Researcher: The target is dynein light chain from Ditylenchus: MYLKSCDYKVIEAEIFLSTVEDRTLQAICDLAWMALQKFSQPTDMAAFLKENCDQSFGASWQCIVGKTFGSFVSVDCANMLNFRIGKTVFLLYKTYSEDEFQVIKSSVRSIKI

The starting antibody Fv, with heavy (HC) and light (LC) chains each numbered sequentially, is: VH: QVQLKESGPGLVAPSQSLSITCTVSGFSLTKYDVNWVRQPPGKGLEWLGMIHLFGSTDYNSALKSRLSISKDNSKSQVFLKMNSLHTDDTARYYCARDFIFSLLYWGQGTTLTVSS VL: DIQMTQSPASLSASVGETVTITCRASGNIGDYLAWYQQKQGKSPQLLVYYADFLADGVPSRFSGSGSGTQYSLKINSLQPEDFGSYYCQHYGVNLFTFGGGTKLEIK

Modeller: All structures here are computer models, and the effects on binding are predicted from them rather than measured.

Researcher: Would a design with phenylalanine in place of HC Leu53 and tyrosine in place of LC Val93 outcompete the starting baseline?

Modeller: No, it is predicted to lose. HC Leu53 rests against target Phe39, while LC Val93 only grazes target Cys6 and Gln37. Both replacements are bulkier and might crowd the interface, but the design has no reliable pose to show this.

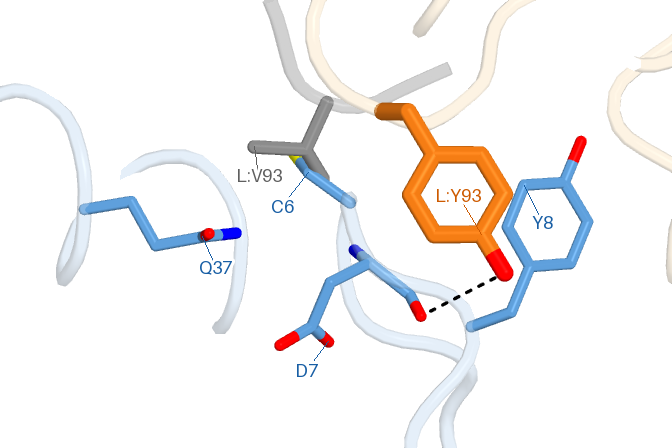
Tyrosine in place of LC Val93, with the old side chain gray, the new one orange, and target Cys6, Asp7, Tyr8 and Gln37 blue. In every panel, a dashed line is a polar contact in that particular model; some don't hold up in repeat predictions, and the text doesn't count them.

Researcher: Would asparagine in place of LC Gly30, with glutamate in place of LC Asp31, be expected to mature affinity?

Modeller: No, predicted affinity erodes. LC Gly30 lightly touches target Lys4 and Asp30, and LC Asp31 forms a salt bridge with target Arg23. Glutamate keeps the charge, so its length or the loss of glycine may matter, though the new geometry is uncertain.

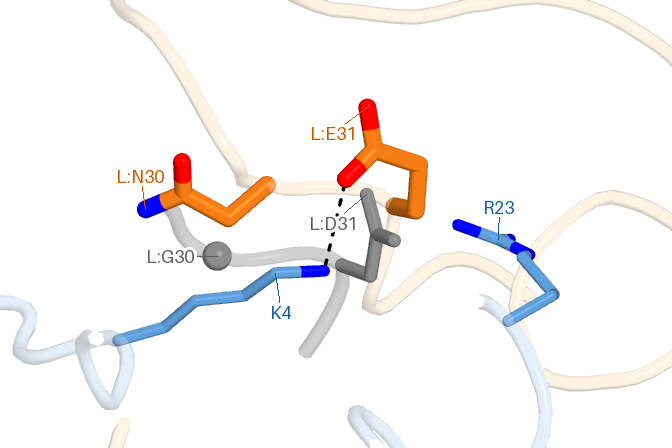
Asparagine in place of LC Gly30 and glutamate in place of LC Asp31, with target Lys4 and Arg23.

Researcher: Does a design with isoleucine in place of LC Tyr32 and valine in place of LC Tyr50 lose predicted affinity?

Modeller: Yes, the predicted loss is large. LC Tyr32 lies against target Lys4, Ser5 and Asp30, hydrogen-bonding to the Lys4 backbone. LC Tyr50 covers target Arg23, Ala27 and Asp30, with hydrogen bonds to Asp30 and, through its backbone, Arg23. The replacements lack both ring and hydroxyl, but no dependable pose emerges and neither can be blamed alone.

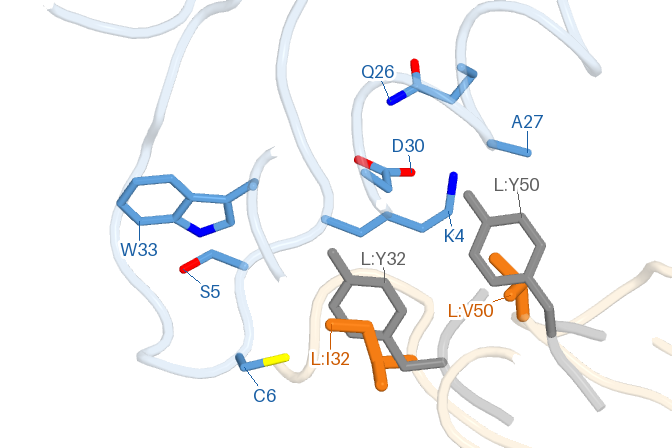
Isoleucine in place of LC Tyr32 and valine in place of LC Tyr50, with target Lys4, Ser5, Ala27 and Asp30.

Researcher: Characterise the effect of phenylalanine in place of HC Ile100.

Modeller: Very favourable: predicted binding improves greatly, and this becomes the baseline. Isoleucine contacts target Leu31 and Asn52. Phenylalanine keeps Leu31, reaches target Ala27, Ser56 and Phe57, and hydrogen-bonds through its backbone to Asn52. The broad ring probably fills this largely hydrophobic patch between helices more completely.

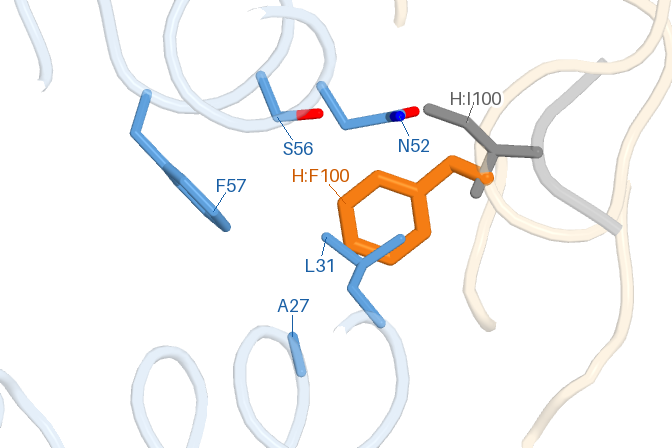
Phenylalanine in place of HC Ile100, with target Ala27, Leu31, Asn52, Ser56 and Phe57.

Researcher: Does threonine in place of HC Asp98 undermine what the baseline does well?

Modeller: Yes, it undermines predicted binding. The aspartate forms a salt bridge with target Lys38, whereas neutral threonine finds no lasting contact. That suggests the lysine needs a negative partner here.

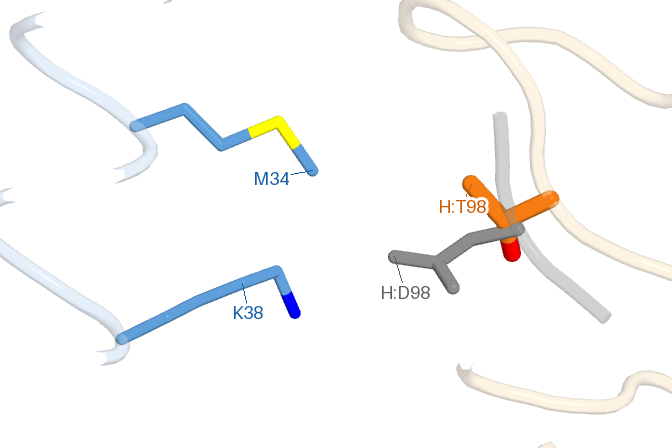
Threonine in place of HC Asp98, with target Met34 and Lys38.

Researcher: Which way does predicted affinity move with isoleucine in place of HC Phe99 and threonine in place of LC Asp52?

Modeller: Sharply downward, as modelled. Isoleucine retains the contacts with target Asn52 and Gln55, but threonine reduces a salt bridge with target Arg23 to a hydrogen bond. LC Tyr50 also stops packing against target Asp30, although LC Val93 gains a backbone hydrogen bond with target Cys6. The missing charge is a plausible cause, inseparable here from the missing ring.

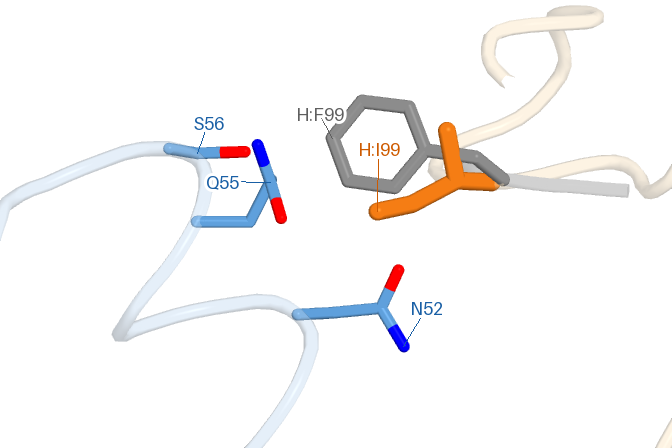
Isoleucine in place of HC Phe99, with target Asn52, Gln55 and Ser56.

Researcher: Would a design with tyrosine in place of HC Phe101 outcompete the baseline?

Modeller: No, it is predicted to lose heavily. Phenylalanine sits against target Asp30, Leu31 and Met34. Tyrosine adds a hydrogen bond to the Asp30 backbone but gives up Leu31, and HC Phe100 loses target Phe57. Accommodating the hydroxyl seems to disturb the packing of both rings.

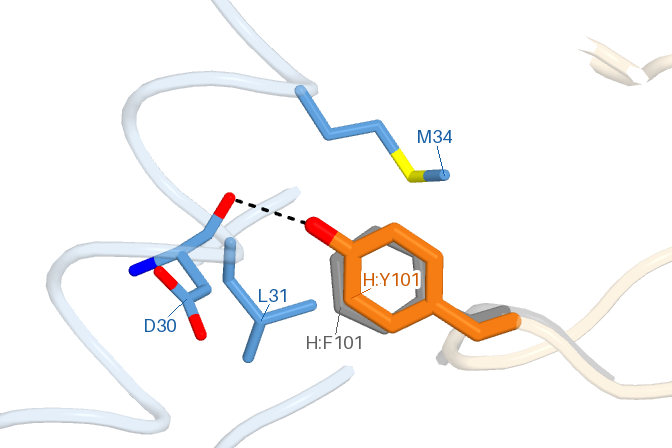
Tyrosine in place of HC Phe101, with target Asp30, Leu31 and Met34.

Researcher: Would serine in place of HC Phe100 be expected to mature affinity?

Modeller: No, predicted affinity erodes severely. The design cannot be placed with confidence, but small, polar serine is unlikely to replace a ring spanning target Ala27, Leu31, Ser56 and Phe57.

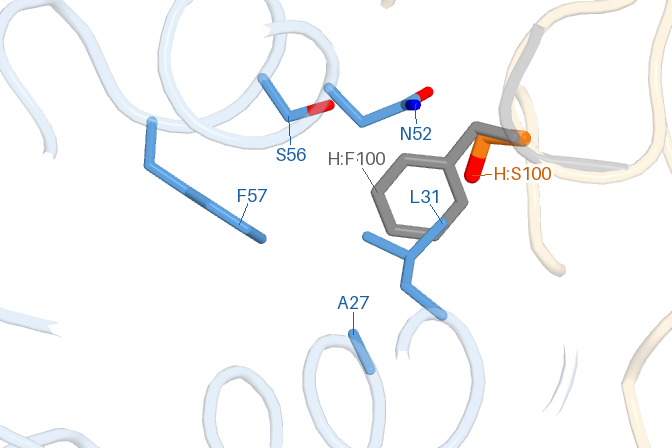
Serine in place of HC Phe100, overlaid on the earlier design's pose, with target Ala27, Leu31, Ser56 and Phe57.

Researcher: Does a design with threonine in place of HC Leu53 and leucine in place of LC Tyr32 lose predicted affinity?

Modeller: No, it is predicted to gain, and both substitutions join the baseline. Threonine trades packing against target Lys38 and Phe39 for a hydrogen bond to the Lys38 backbone, and HC Phe54 now leans on that lysine. LC Leu32 gives up the tyrosine's contacts with target Lys4 and only brushes target Asp30. The gains around Lys38 may outweigh that loss, though this pair cannot assign credit.

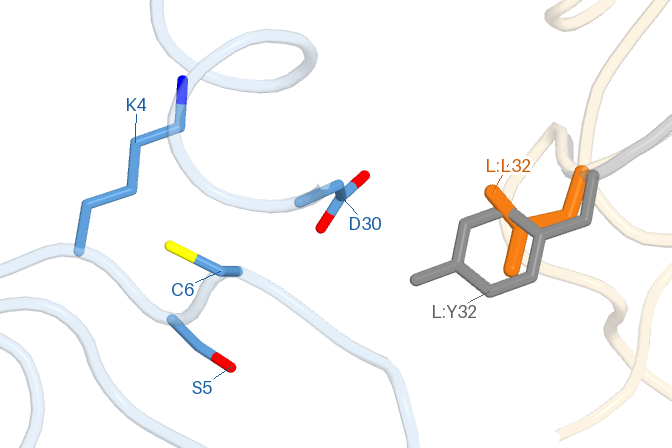
Leucine in place of LC Tyr32, with target Lys4, Ser5, Cys6 and Asp30.

Researcher: Characterise the effect of lysine in place of HC Phe100.

Modeller: Very unfavourable: predicted binding suffers badly, with no trustworthy pose. Lysine is long, but its charge probably suits target Ala27, Leu31 and Phe57 poorly. Together with isoleucine and serine, it suggests this position needs both bulk and hydrophobicity.

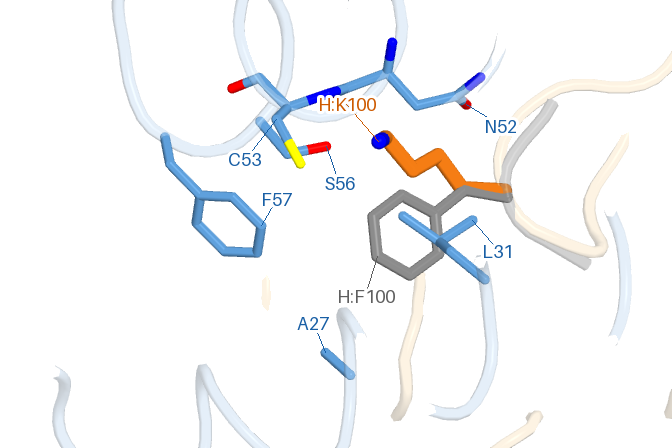
Lysine in place of HC Phe100, overlaid on the earlier design's pose, with target Ala27, Leu31, Asn52 and Phe57.

Researcher: Does serine in place of LC Phe53 undermine the baseline?

Modeller: Yes, predicted binding is much weaker. The ring lies against target Arg23, Ala27 and Phe57, while serine holds no stable contact. LC Asp31 and LC Tyr50 also lose packing against target Arg23 and Asp30 respectively. A new hydrogen bond from HC Tyr105 to target Gln55 apparently cannot make up for the lost hydrophobic cover.

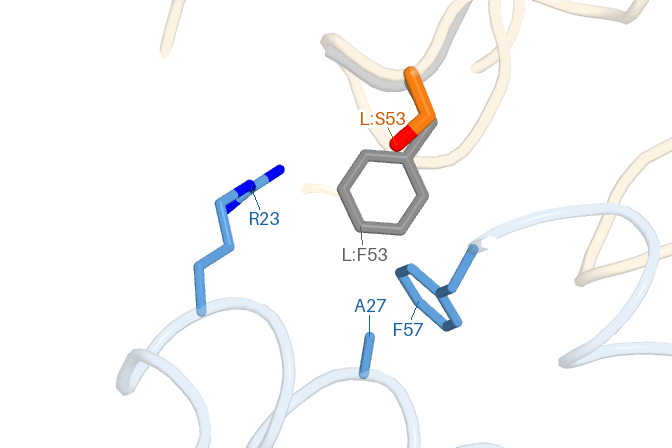
Serine in place of LC Phe53, with target Arg23, Ala27 and Phe57.

Researcher: Which way does predicted affinity move with methionine in place of HC Tyr105 and alanine in place of LC Leu32?

Modeller: Steeply downward, in the prediction. Only glancing contacts, with target Gln55 and Asp30 respectively, vanish directly, which hardly explains the drop. The cause may be indirect: HC Thr53 and HC Phe54 release target Lys38, and LC Asp31 loses packing against target Arg23, despite new hydrogen bonds to target Gln55 and Asn52.

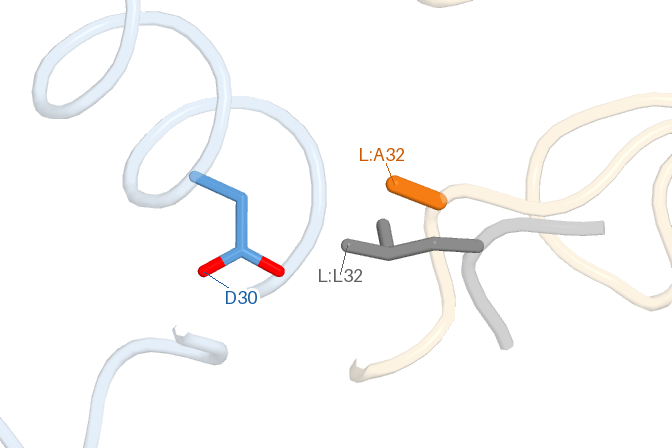
Alanine in place of LC Leu32, with target Asp30.

Researcher: Would a design with lysine in place of HC Leu104 and aspartate in place of LC Val93 outcompete the baseline?

Modeller: Yes, it is predicted to, and both substitutions carry forward. Lysine, like leucine, only grazes target Gln55. Aspartate packs against target Cys6 where valine has no steady partner, but it also sits near the like charge of target Asp7. These mixed contacts do not clearly explain the gain.

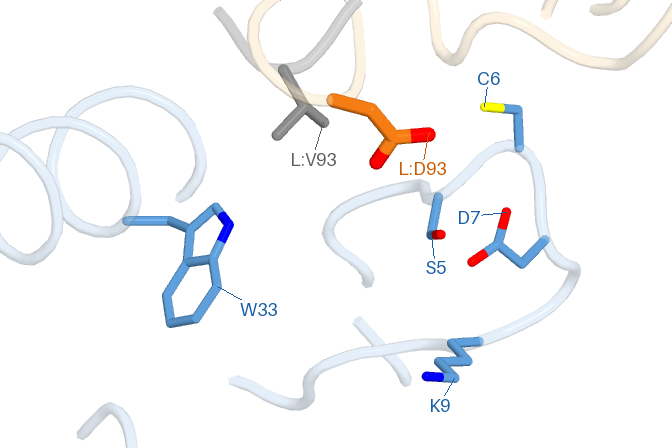
Aspartate in place of LC Val93, with target Ser5, Cys6, Asp7 and Lys9.

Researcher: Would leucine in place of HC Thr53, with threonine in place of LC Ala51, be expected to mature affinity?

Modeller: No, predicted affinity erodes. Leucine restores its packing against target Lys38 and Phe39 but forfeits the backbone hydrogen bond, and HC Phe54 loses target Lys38 and Ser40. HC Lys104 and HC Tyr105 gain hydrogen bonds to target Gln55. Either residue at LC 51 merely brushes target Arg23, so the leucine is the likelier, though unproven, cause.

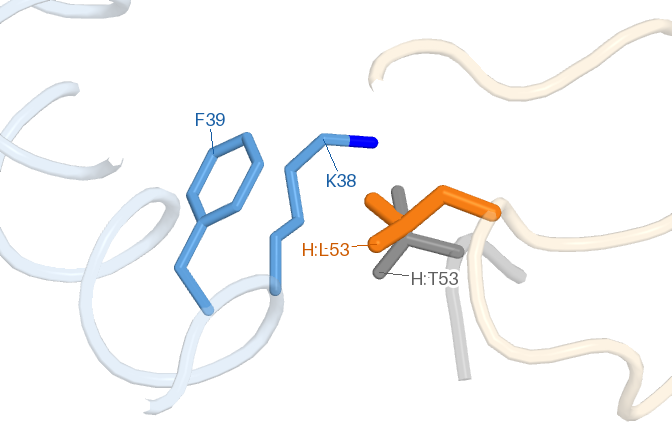
Leucine in place of HC Thr53, with target Lys38 and Phe39.

Researcher: Does a design with threonine in place of HC Asp98 and serine in place of HC Phe101 lose predicted affinity?

Modeller: Yes, a large loss is predicted. The salt bridge from HC Asp98 to target Lys38 disappears, and packing across target Asp30, Leu31 and Met34 shrinks to a faint touch on Met34. HC Phe100 picks up Met34 and HC Thr53 picks up target Phe39, but these seem poor compensation.

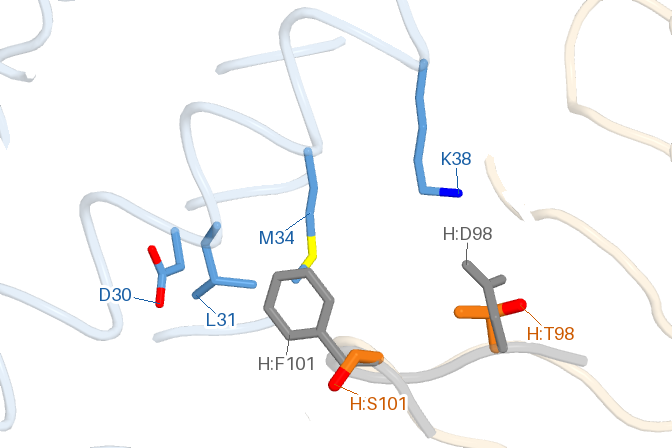
Threonine in place of HC Asp98 and serine in place of HC Phe101, with target Asp30, Leu31, Met34 and Lys38.

Researcher: Characterise the effect of leucine in place of HC Thr53 with aspartate in place of LC Gly92.

Modeller: Unfavourable: predicted binding suffers. Aspartate only skims target Ser5 and Cys6, where glycine makes no lasting contact. Leucine again swaps the hydrogen bond to target Lys38 for packing, and HC Phe54 loses target Ser40, while HC Lys104 bonds to target Gln55.

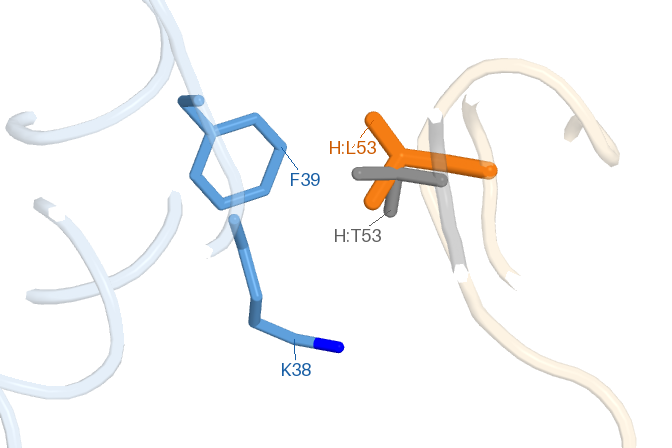
Leucine in place of HC Thr53, with target Lys38 and Phe39.

Researcher: Do leucine in place of LC Phe53 and methionine in place of LC Tyr91 undermine the baseline?

Modeller: No, the design is predicted to keep pace, and the baseline stays unchanged. Leucine holds target Phe57 but loses target Ala27, and methionine drops the tyrosine's contact with target Met34. Given the serine result, LC 53 appears to need hydrophobic bulk more than a ring.

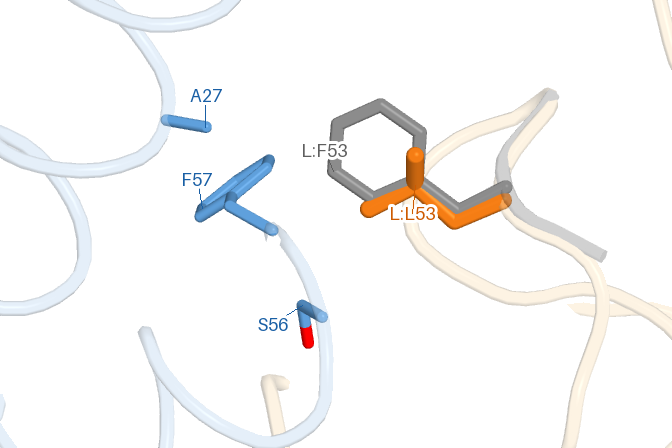
Leucine in place of LC Phe53, with target Ala27, Ser56 and Phe57.

Researcher: Which way does predicted affinity move with leucine in place of HC Thr53 alone?

Modeller: Downward, as computed. The hydrogen bond to the target Lys38 backbone goes, as does the contact between HC Phe54 and target Ser40. Leucine's packing against target Lys38 and Phe39, plus gains elsewhere at target Gln55 and Arg23, apparently falls short. This isolates threonine's advantage, probably owed to its small size and hydroxyl.

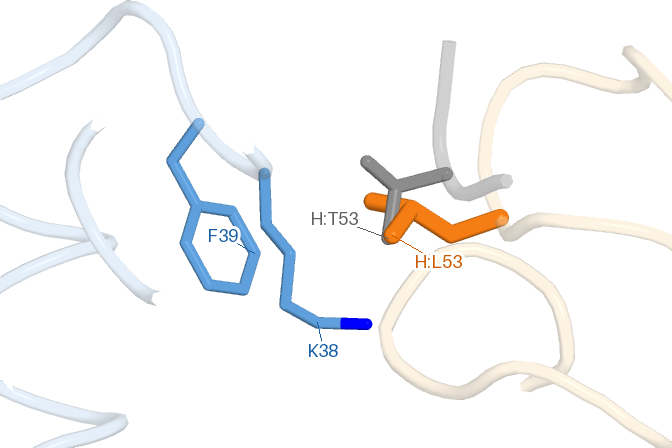
Leucine in place of HC Thr53, with target Lys38 and Phe39.

Researcher: Which design is best overall?

Modeller: It carries threonine in place of HC Leu53, phenylalanine in place of HC Ile100, lysine in place of HC Leu104, leucine in place of LC Tyr32 and aspartate in place of LC Val93. It is predicted to bind far better than the start, with a confidently modelled interface. Its sequence is: VH: QVQLKESGPGLVAPSQSLSITCTVSGFSLTKYDVNWVRQPPGKGLEWLGMIHTFGSTDYNSALKSRLSISKDNSKSQVFLKMNSLHTDDTARYYCARDFFFSLKYWGQGTTLTVSS VL: DIQMTQSPASLSASVGETVTITCRASGNIGDLLAWYQQKQGKSPQLLVYYADFLADGVPSRFSGSGSGTQYSLKINSLQPEDFGSYYCQHYGDNLFTFGGGTKLEIK

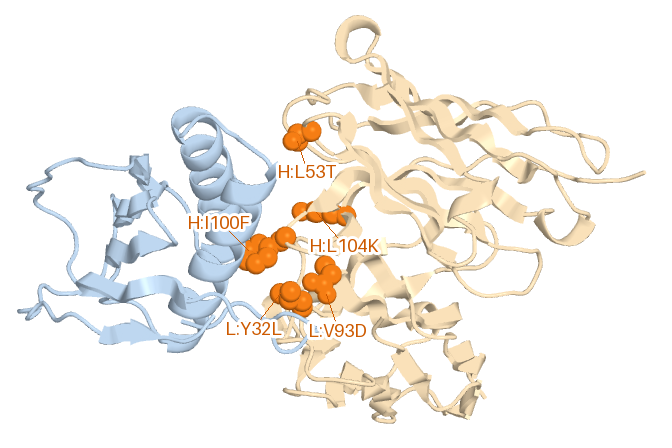
The whole final complex, with the target pale blue, the binder pale orange and side chains that differ from the start as orange spheres.

Researcher: What does this target want from a binder?

Modeller: The predictions favour a hydrophobic centre against the target's helices. That means phenylalanine at HC 100 and HC 101, around target Leu31, and phenylalanine or perhaps leucine at LC 53, against target Phe57.

Around it, they favour acids facing the target's basic residues. HC Asp33 and HC Asp98 pair with target Lys38, whose backbone accepts a hydrogen bond from HC Thr53 while HC Phe54 packs alongside. LC Asp31 and LC Asp52 pair with target Arg23, which LC Tyr50 also contacts. Among these acids, only HC Asp98 is tested alone. The retained substitutions at HC 104, LC 32 and LC 93 likewise have no separate evidence.

The predictions disfavour small polar residues in the centre, lysine at HC 100, an added hydroxyl at HC 101, leucine at HC 53 and losing the charge at HC 98. A new hydrogen bond does not appear to repay disturbed packing at the centre.